# Editing a nanobody against acyl carrier protein

Target, acyl carrier protein: MSTTDTTTTPGTTDTKGSTRMTLDDVKKVLVHAVAAEAGVAPAELATDRPFTDYGLDSMAALSVGMEIEDVCGLADPPVDLLWDHPTVDTLAEALWKLMNAEPVAATAAADGLR

Starting nanobody, numbered sequentially rather than by an antibody scheme: QWQLVESGGGLVQAGGSLRLSCTASGFSVRDYLMGWYRQTAGNEREWVALIFRDGDTAYADSVKGRFTISRDNAKNTVYLQMNSLKPEDTAVYYCTALRFSGRSLERLRYWGQGTPVTVSS

Computed backbone of the complex, before any changes:
């Protein structure tokens, strides 16, 4: 018996191969990853507060980044992304945009890879 | 040594149901973020569902309301109940275990061999 993850707006199947996470999905993953590093329950994490309010340091940021890479399928997200986007809300949007700008094969370096 | 074994795939008519199982050995599924991903030929793996350590879940939009991920800690097994199957759900389904997050820098991502699901129209 699942929780009430409502399908009130089951988005249309937009494009093939685009069953990637929505922004809200990315936020949820990020909330759980950051909360684990901060030692708080996910429900206690404010998505609009800086990570530094929760005492996250550079090792915690690396750990969050590795978990996000594993869950979201991003290859080596830049660690400095957390510096540039220091809240769940802003970081989730930045990650979501990267996921949708997925680089083509080897020459993606010019596309803002990394 | 960690191992994940998926089972339960097969051929099913559109509108039908399947239940996939993923049994872990070497670790306890309750301690990890567990998930299901799927892959069609020529495409990258795409996520389907996650179950977090606290039991919270997340689903890809394409499967919300049709698929349910669940966990049985006593059997060390994660399930994916797939209802109202569509031809678009045809893929090889992979179970994965991800670290429980924390200060560990060890990458712990394990995949099984996959279990194929074919949904005919």
């Amino acid at each position: 018996m699942s929780t009430t993850d409502t399908t009130t707006t089951p988005g249309t199947t937009d494009t093939k191969g685009s069953t990637r996470m929505t922004l809200d999905d990315v936020k949820k993953v990020l909330v759980h990853a950051v909360a684990a590093e901060a030692g708080v329950a996910p429900a206690e994490l404010a998505t609009d507060r800086p990570f530094t309010d929760y005492g996250l340091d550079s090792m915690a940021a690396l750990s969050v980044g590795m978990e996000i890479e594993d869950v979201c399928g991003l290859a080596d997200p830049p660690v400095d992304l957390l510096w540039d986007h220091p809240t769940v809300d802003t970081l989730a949007e930045a990650l979501w945009k990267l996921m949708n700008a997925e680089p083509v094969a080897a020459t993606a370096a010019a596309d803002g890879l990394r | 040594q960690w191992q994940l074994v998926e089972s339960g795939g097969g051929l099913v008519q559109a509108g039908g149901s399947l239940r996939l199982s993923c049994t872990a050995s070497g670790f306890s599924v309750r301690d990890y973020l567990m998930g299901w991903y799927r892959q069609t030929a020529g495409n990258e793996r795409e996520w389907v569902a996650l179950i977090f350590r606290d039991g919270d879940t997340a689903y890809a939009d394409s499967v919300k309301g049709r698929f349910t991920i669940s966990r049985d800690n006593a059997k060390n097994t994660v399930y994916l109940q797939m209802n109202s199957l569509k031809p678009e759900d045809t893929a090889v389904y992979y179970c994965t275990a991800l670290r429980f997050s924390g200060r560990s820098l060890e990458r712990l991502r394990y995949w099984g061999q996959g279990t194929p699901v074919t949904v005919s129209s």

All structures and binding outcomes reported here were computational predictions, and none was measured experimentally.

## Round 1: D54S+T57Y

With D54S+T57Y on the binder, predicted affinity decreased relative to the starting design, which remained the parent. In CDR2, D54 had only grazed target H32 and P42, whereas S54 hydrogen-bonded to H32. Position 57 kept its backbone hydrogen bond to target K28. The pose shifted, but these contacts did not explain the loss.

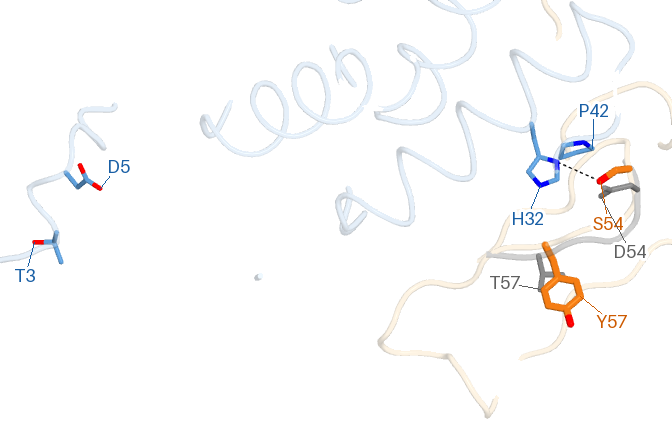
D54S+T57Y with target T3, D5, H32 and P42, showing old side chains in gray, new ones in orange and target residues in blue. Here and below, any dashes link polar atoms that lie close in one sampled model; the text follows the consensus of the predictions, so the two can differ.

## Round 2: A58L+G102A

A58L+G102A appeared beneficial to predicted binding, and the variant became the parent. In CDR2, L58 rested against target D25, where alanine had only brushed target K28. In CDR3, A102 kept the backbone hydrogen bond to target S63, lost the one to E37 and gained contact with M59 and L62. Binder F100 also settled against target M66 and D70. Added nonpolar surface plausibly improved the fit, although neither edit was tested alone.

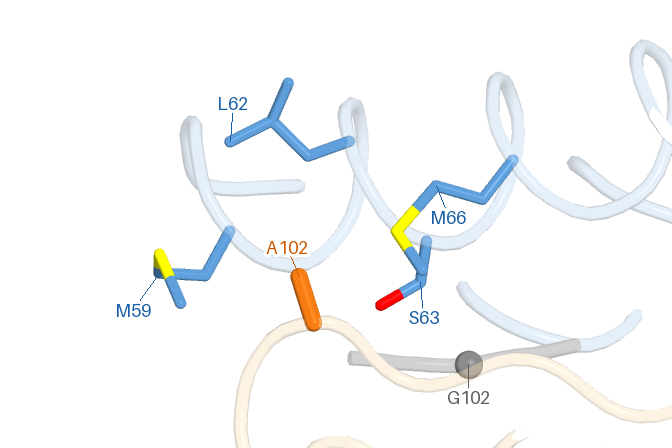
G102A with target M59, L62, S63 and M66, the old binder superimposed on the new pose.

## Round 3: L58V+F100Y

The L58V+F100Y variant showed essentially unchanged binding in the prediction and was not retained. The smaller V58 still reached target D25. In CDR3, Y100 lay against target M66, E67 and D70 as phenylalanine had, and added a hydrogen bond to D70 without a net benefit for the pair.

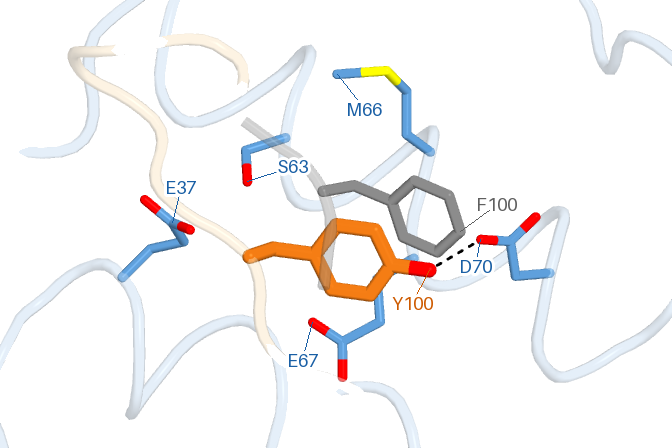
F100Y with target E37, S63, M66, E67 and D70.

## Round 4: D56S

The modelled effect of D56S was a loss in affinity, so the parent was kept. In CDR2, D56 had formed a salt bridge with target K28 while leaning on and hydrogen-bonding to target H32. Serine preserved only the hydrogen bond, suggesting that the negative charge opposite the lysine was useful.

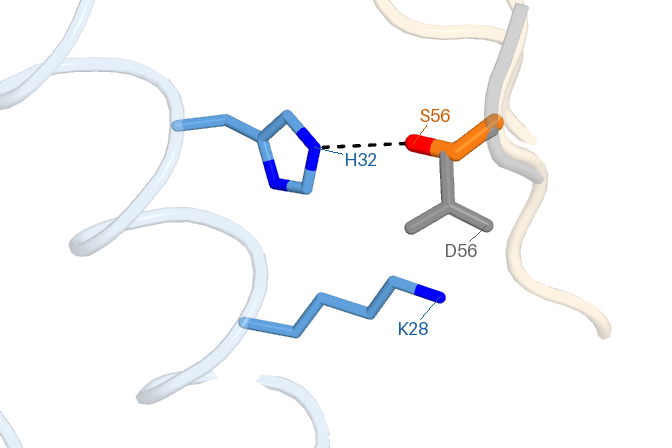
D56S with target K28 and H32.

## Round 5: T57L

T57L, when placed in the parent, left predicted binding about where it was and was not adopted. This CDR2 position hydrogen-bonded to target K28 through its backbone both before and after. A main-chain bond needs no particular side chain, which may explain why leucine was tolerated.

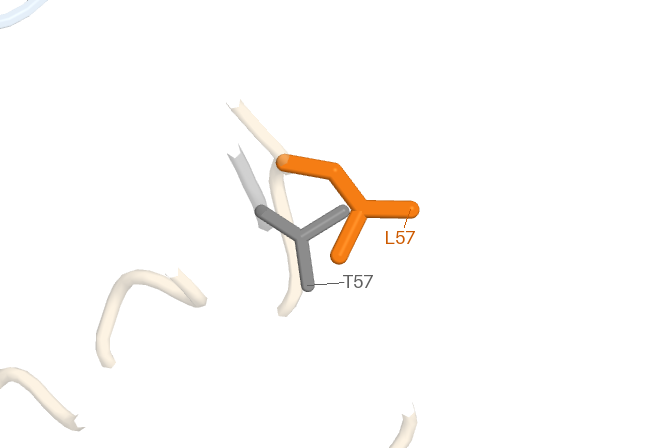
T57L, with no target residue near enough to be drawn.

## Round 6: F52L+R109L

The computed binding change for F52L+R109L was a large decrease, and the parent stood. In CDR2, F52 had covered target K28, V29 and H32, but leucine no longer reached V29. Binder D56 also lost its hydrogen bond to target H32. In CDR3, position 109 only skimmed target D70 with either side chain. New salt bridges from binder R53 and R103 to target E67 and E37, respectively, did not compensate. The loss could not be assigned to either edit.

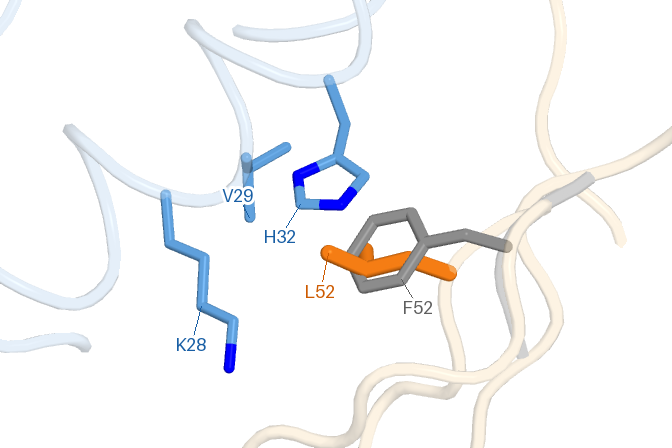
F52L with target K28, V29 and H32.

## Round 7: F52W+L58E

With F52W+L58E on the binder, predicted affinity fell relative to the parent, and both edits were dropped. W52 met target K28, V29 and H32, just as phenylalanine had. E58 gained a salt bridge with target K28 but placed a negative charge near target D25, where leucine had rested. Charge repulsion, the larger ring or both could have been responsible.

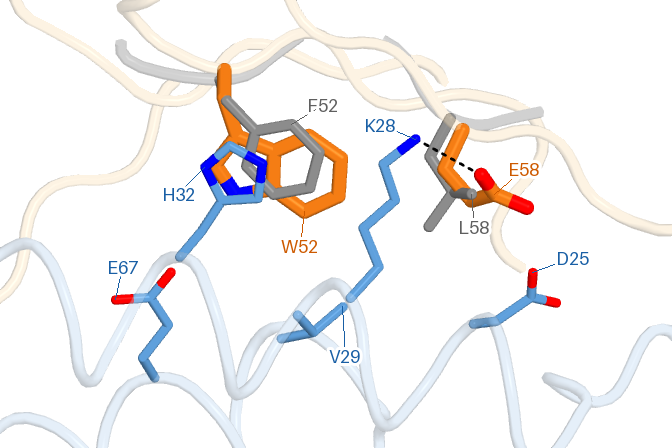
F52W+L58E with target D25, K28, V29, H32 and E67.

## Round 8: L58F

L58F appeared strongly detrimental to predicted binding and was discarded. L58 had sat against target D25, whereas the variant could not be placed reliably, leaving its contacts unknown. Since leucine and valine had both been accommodated, an aromatic ring may have been too bulky for this site.

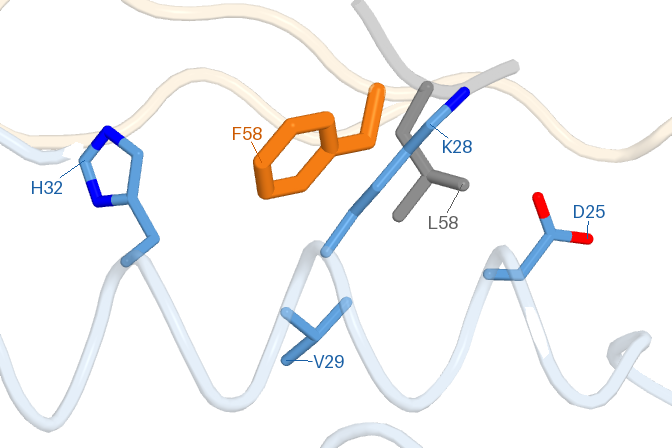
L58F with target D25, K28, V29 and H32.

## Round 9: R103Y+R109K

The R103Y+R109K variant showed about the same predicted binding as the parent, which was kept. In CDR3, R103 had formed a salt bridge with target D57 and touched M59. Tyrosine hydrogen-bonded to target D57 and the backbone of target A60 while lying against M59 and A60. K109 made fuller contact with target D70 than arginine had. Together, the new interactions seemed to be an even trade for the old.

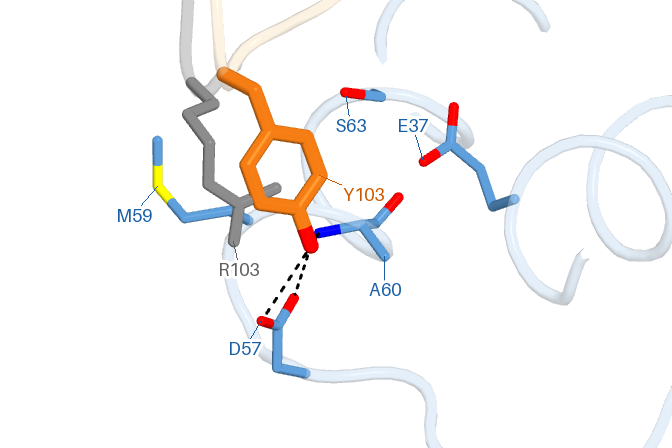
R103Y with target E37, D57, M59, A60 and S63.

## Round 10: F100I+S104T

The modelled effect of F100I+S104T was a gain in affinity, and both CDR3 edits were carried forward. I100 kept contact with target M66 and E67 but exchanged D70 for S63. T104 grazed target M59, where serine had made no consistent contact. Binder L98 and L105 gained contact with target D70 and M59, respectively, although A102 lost its backbone hydrogen bond and R103 its salt bridge. The loop may have seated better overall, but the two edits were not separated.

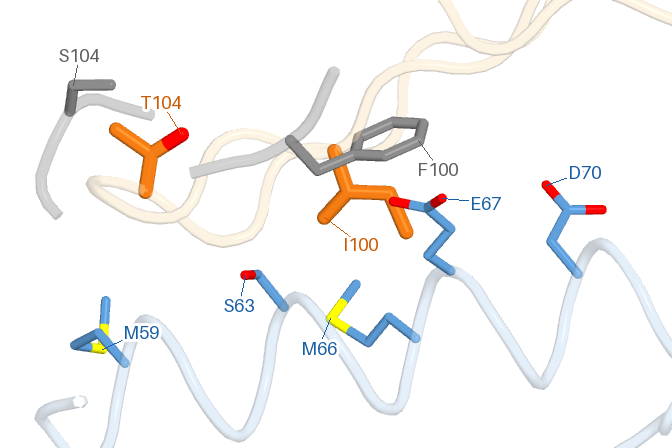
F100I+S104T with target M59, S63, M66, E67 and D70.

## Round 11: F52Y

F52Y, when placed in the parent, left predicted binding roughly level and was not taken up. Of target K28, V29 and H32, tyrosine retained only H32. The pose shifted, and binder L105 lost contact with target M59, L62 and S63. The contacts did not explain why these losses cost so little.

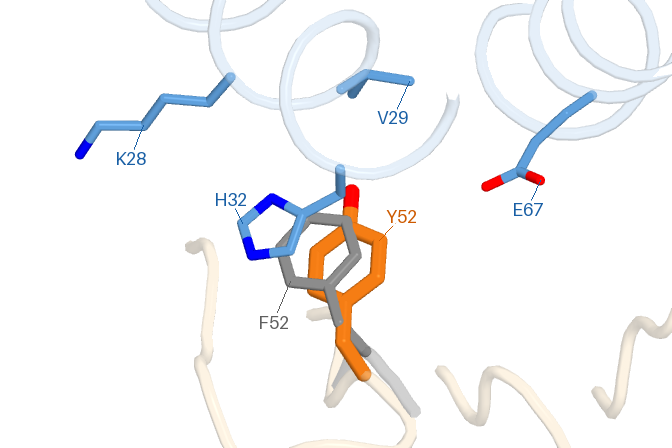
F52Y with target K28, V29, H32 and E67.

## Round 12: F52V+L98K

For F52V+L98K, the computed change in binding was a steep decrease, and the parent was retained. F52 had covered target K28, V29 and H32, and L98 in CDR3 had touched target D70. The variant had no dependable pose, so there was no evidence that lysine paired with that acidic residue. Removal of either hydrophobic side chain could have contributed.

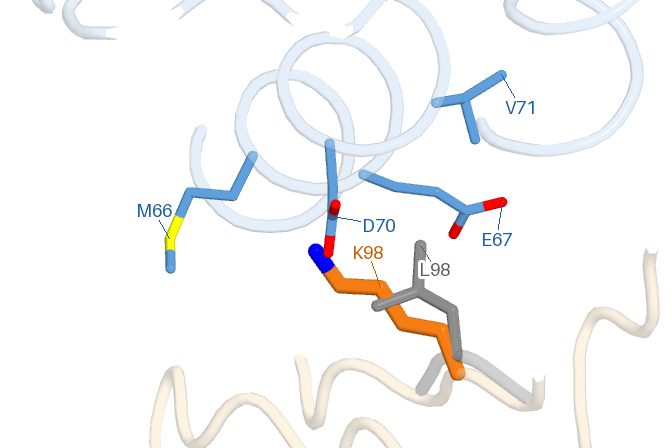
L98K with target M66, E67, D70 and V71, the variant superimposed on the parent's pose.

## Round 13: F52R+D56N

With F52R+D56N on the binder, predicted affinity dropped far below that of the parent, which stayed in place. The variant's position on the target was uncertain. The edits removed both the ring lying across target K28, V29 and H32 and the charge paired with K28. Arginine might also have repelled that lysine, although this was an inference from the parent's contacts.

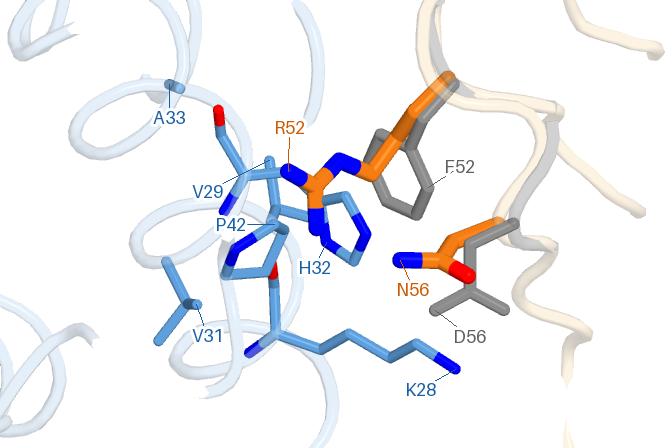
F52R+D56N with target residues including K28, V29 and H32, the variant superimposed on the parent's pose.

## Round 14: R109Y

R109Y appeared detrimental to predicted binding and was not kept. Both side chains made only marginal contact with target D70. However, the pose shifted, and binder L98, I100 and L105 lost contact with target D70, S63 and M59, respectively. The cost may therefore have arisen indirectly, through the seating of CDR3.

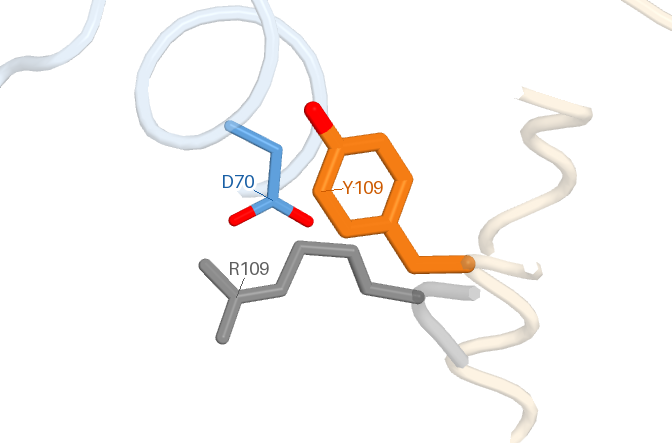
R109Y with target D70.

## Round 15: Y32F

The Y32F variant showed better predicted binding and became the parent. This CDR1 position had no persistent contact with the target as either tyrosine or phenylalanine. Removing the hydroxyl was accompanied by a shift in pose, but no direct contact accounted for the gain.

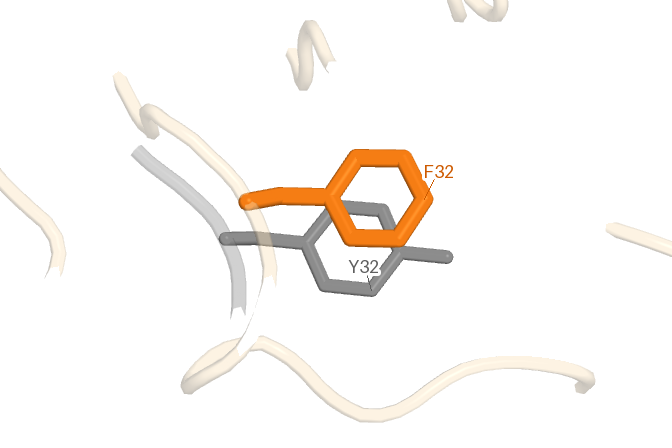
Y32F, with no target residue within drawing distance.

## Round 16: D56W+L58K

The modelled effect of D56W+L58K was a large loss in affinity, and neither edit was retained. W56 gave up the salt bridge to target K28 and the hydrogen bond to H32, instead spreading over K28, V29 and H32. In the shifted pose, binder F52 lost contact with target K28 and H32, suggesting that tryptophan had displaced it. K58 stayed against target D25 and added a salt bridge there, which did not rescue the pair.

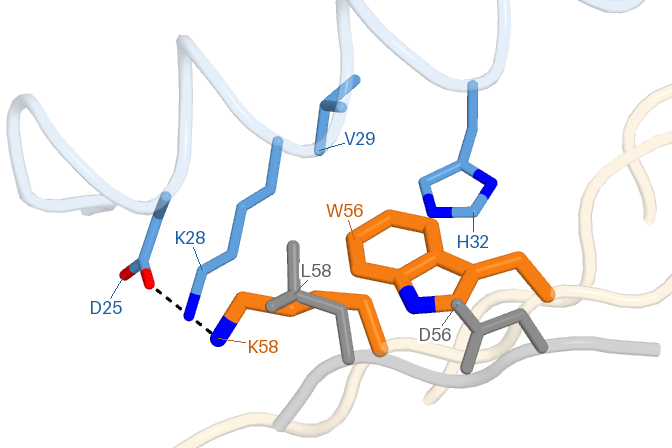
D56W+L58K with target D25, K28, V29 and H32.

## Round 17: L33H

L33H, when placed in the parent, shifted predicted binding unfavorably and was discarded. In CDR1, L33 had lightly touched target E67 and V71, whereas histidine hydrogen-bonded to E67. The pose moved: binder L98 gained target V71 but lost E67, D56 lost its hydrogen bond to target H32, and binder A60 left target T19. The rearrangement may have cost more than the new bond supplied.

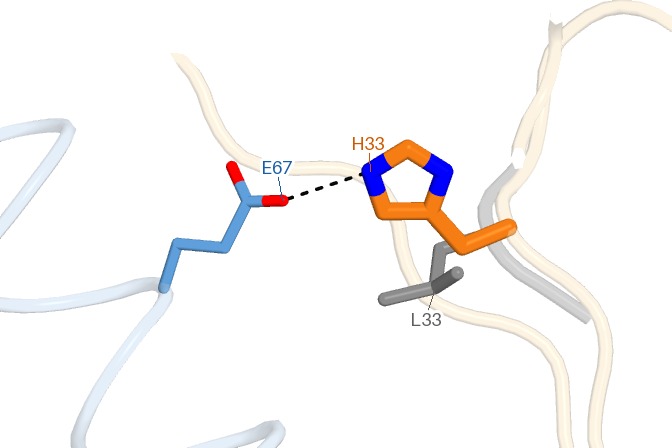
L33H with target E67, the old binder superimposed on the new pose.

## Final design and interface preferences

The best design was the parent established in round 15, carrying Y32F+A58L+F100I+G102A+S104T. Its predicted binding was far better than that of the starting nanobody, and its interface was modelled with confidence.

Final nanobody: QWQLVESGGGLVQAGGSLRLSCTASGFSVRDFLMGWYRQTAGNEREWVALIFRDGDTLYADSVKGRFTISRDNAKNTVYLQMNSLKPEDTAVYYCTALRISARTLERLRYWGQGTPVTVSS

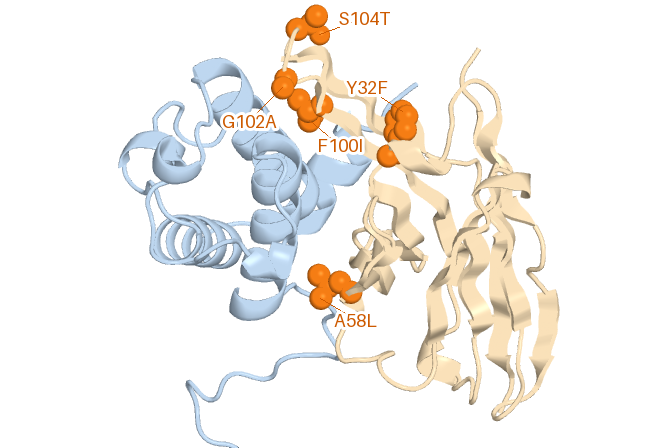
The final complex, with the target in pale blue, the binder in pale orange and side chains that differ from the start as orange spheres.

The predictions favored a binder that engaged two helical patches of the target, with framework E46, W47 and A60 meeting the target loop at T19 and M21. On the patch spanning target D25 to H32, they favored a phenylalanine-sized ring at binder position 52, where tyrosine was also tolerated, an aspartate at 56 opposite K28, and a medium aliphatic side chain such as leucine or valine at 58. Position 57 contributed through its backbone.

On the patch spanning target M59 to D70, the favored CDR3 presented aliphatic side chains at L98, I100, A102 and L105, with R107 and R109 forming salt bridges to D70. T104 accompanied I100 in one gain, and phenylalanine at binder position 32 helped without steady target contact.

The predictions disfavored serine at 56, phenylalanine at 58, histidine at 33 and tyrosine at 109. Every variant lacking an aromatic residue at 52 fared far worse, although each carried a second edit. New hydrogen bonds or salt bridges were not sufficient to improve predicted binding, and the gains came with modest edits that preserved F52 and D56.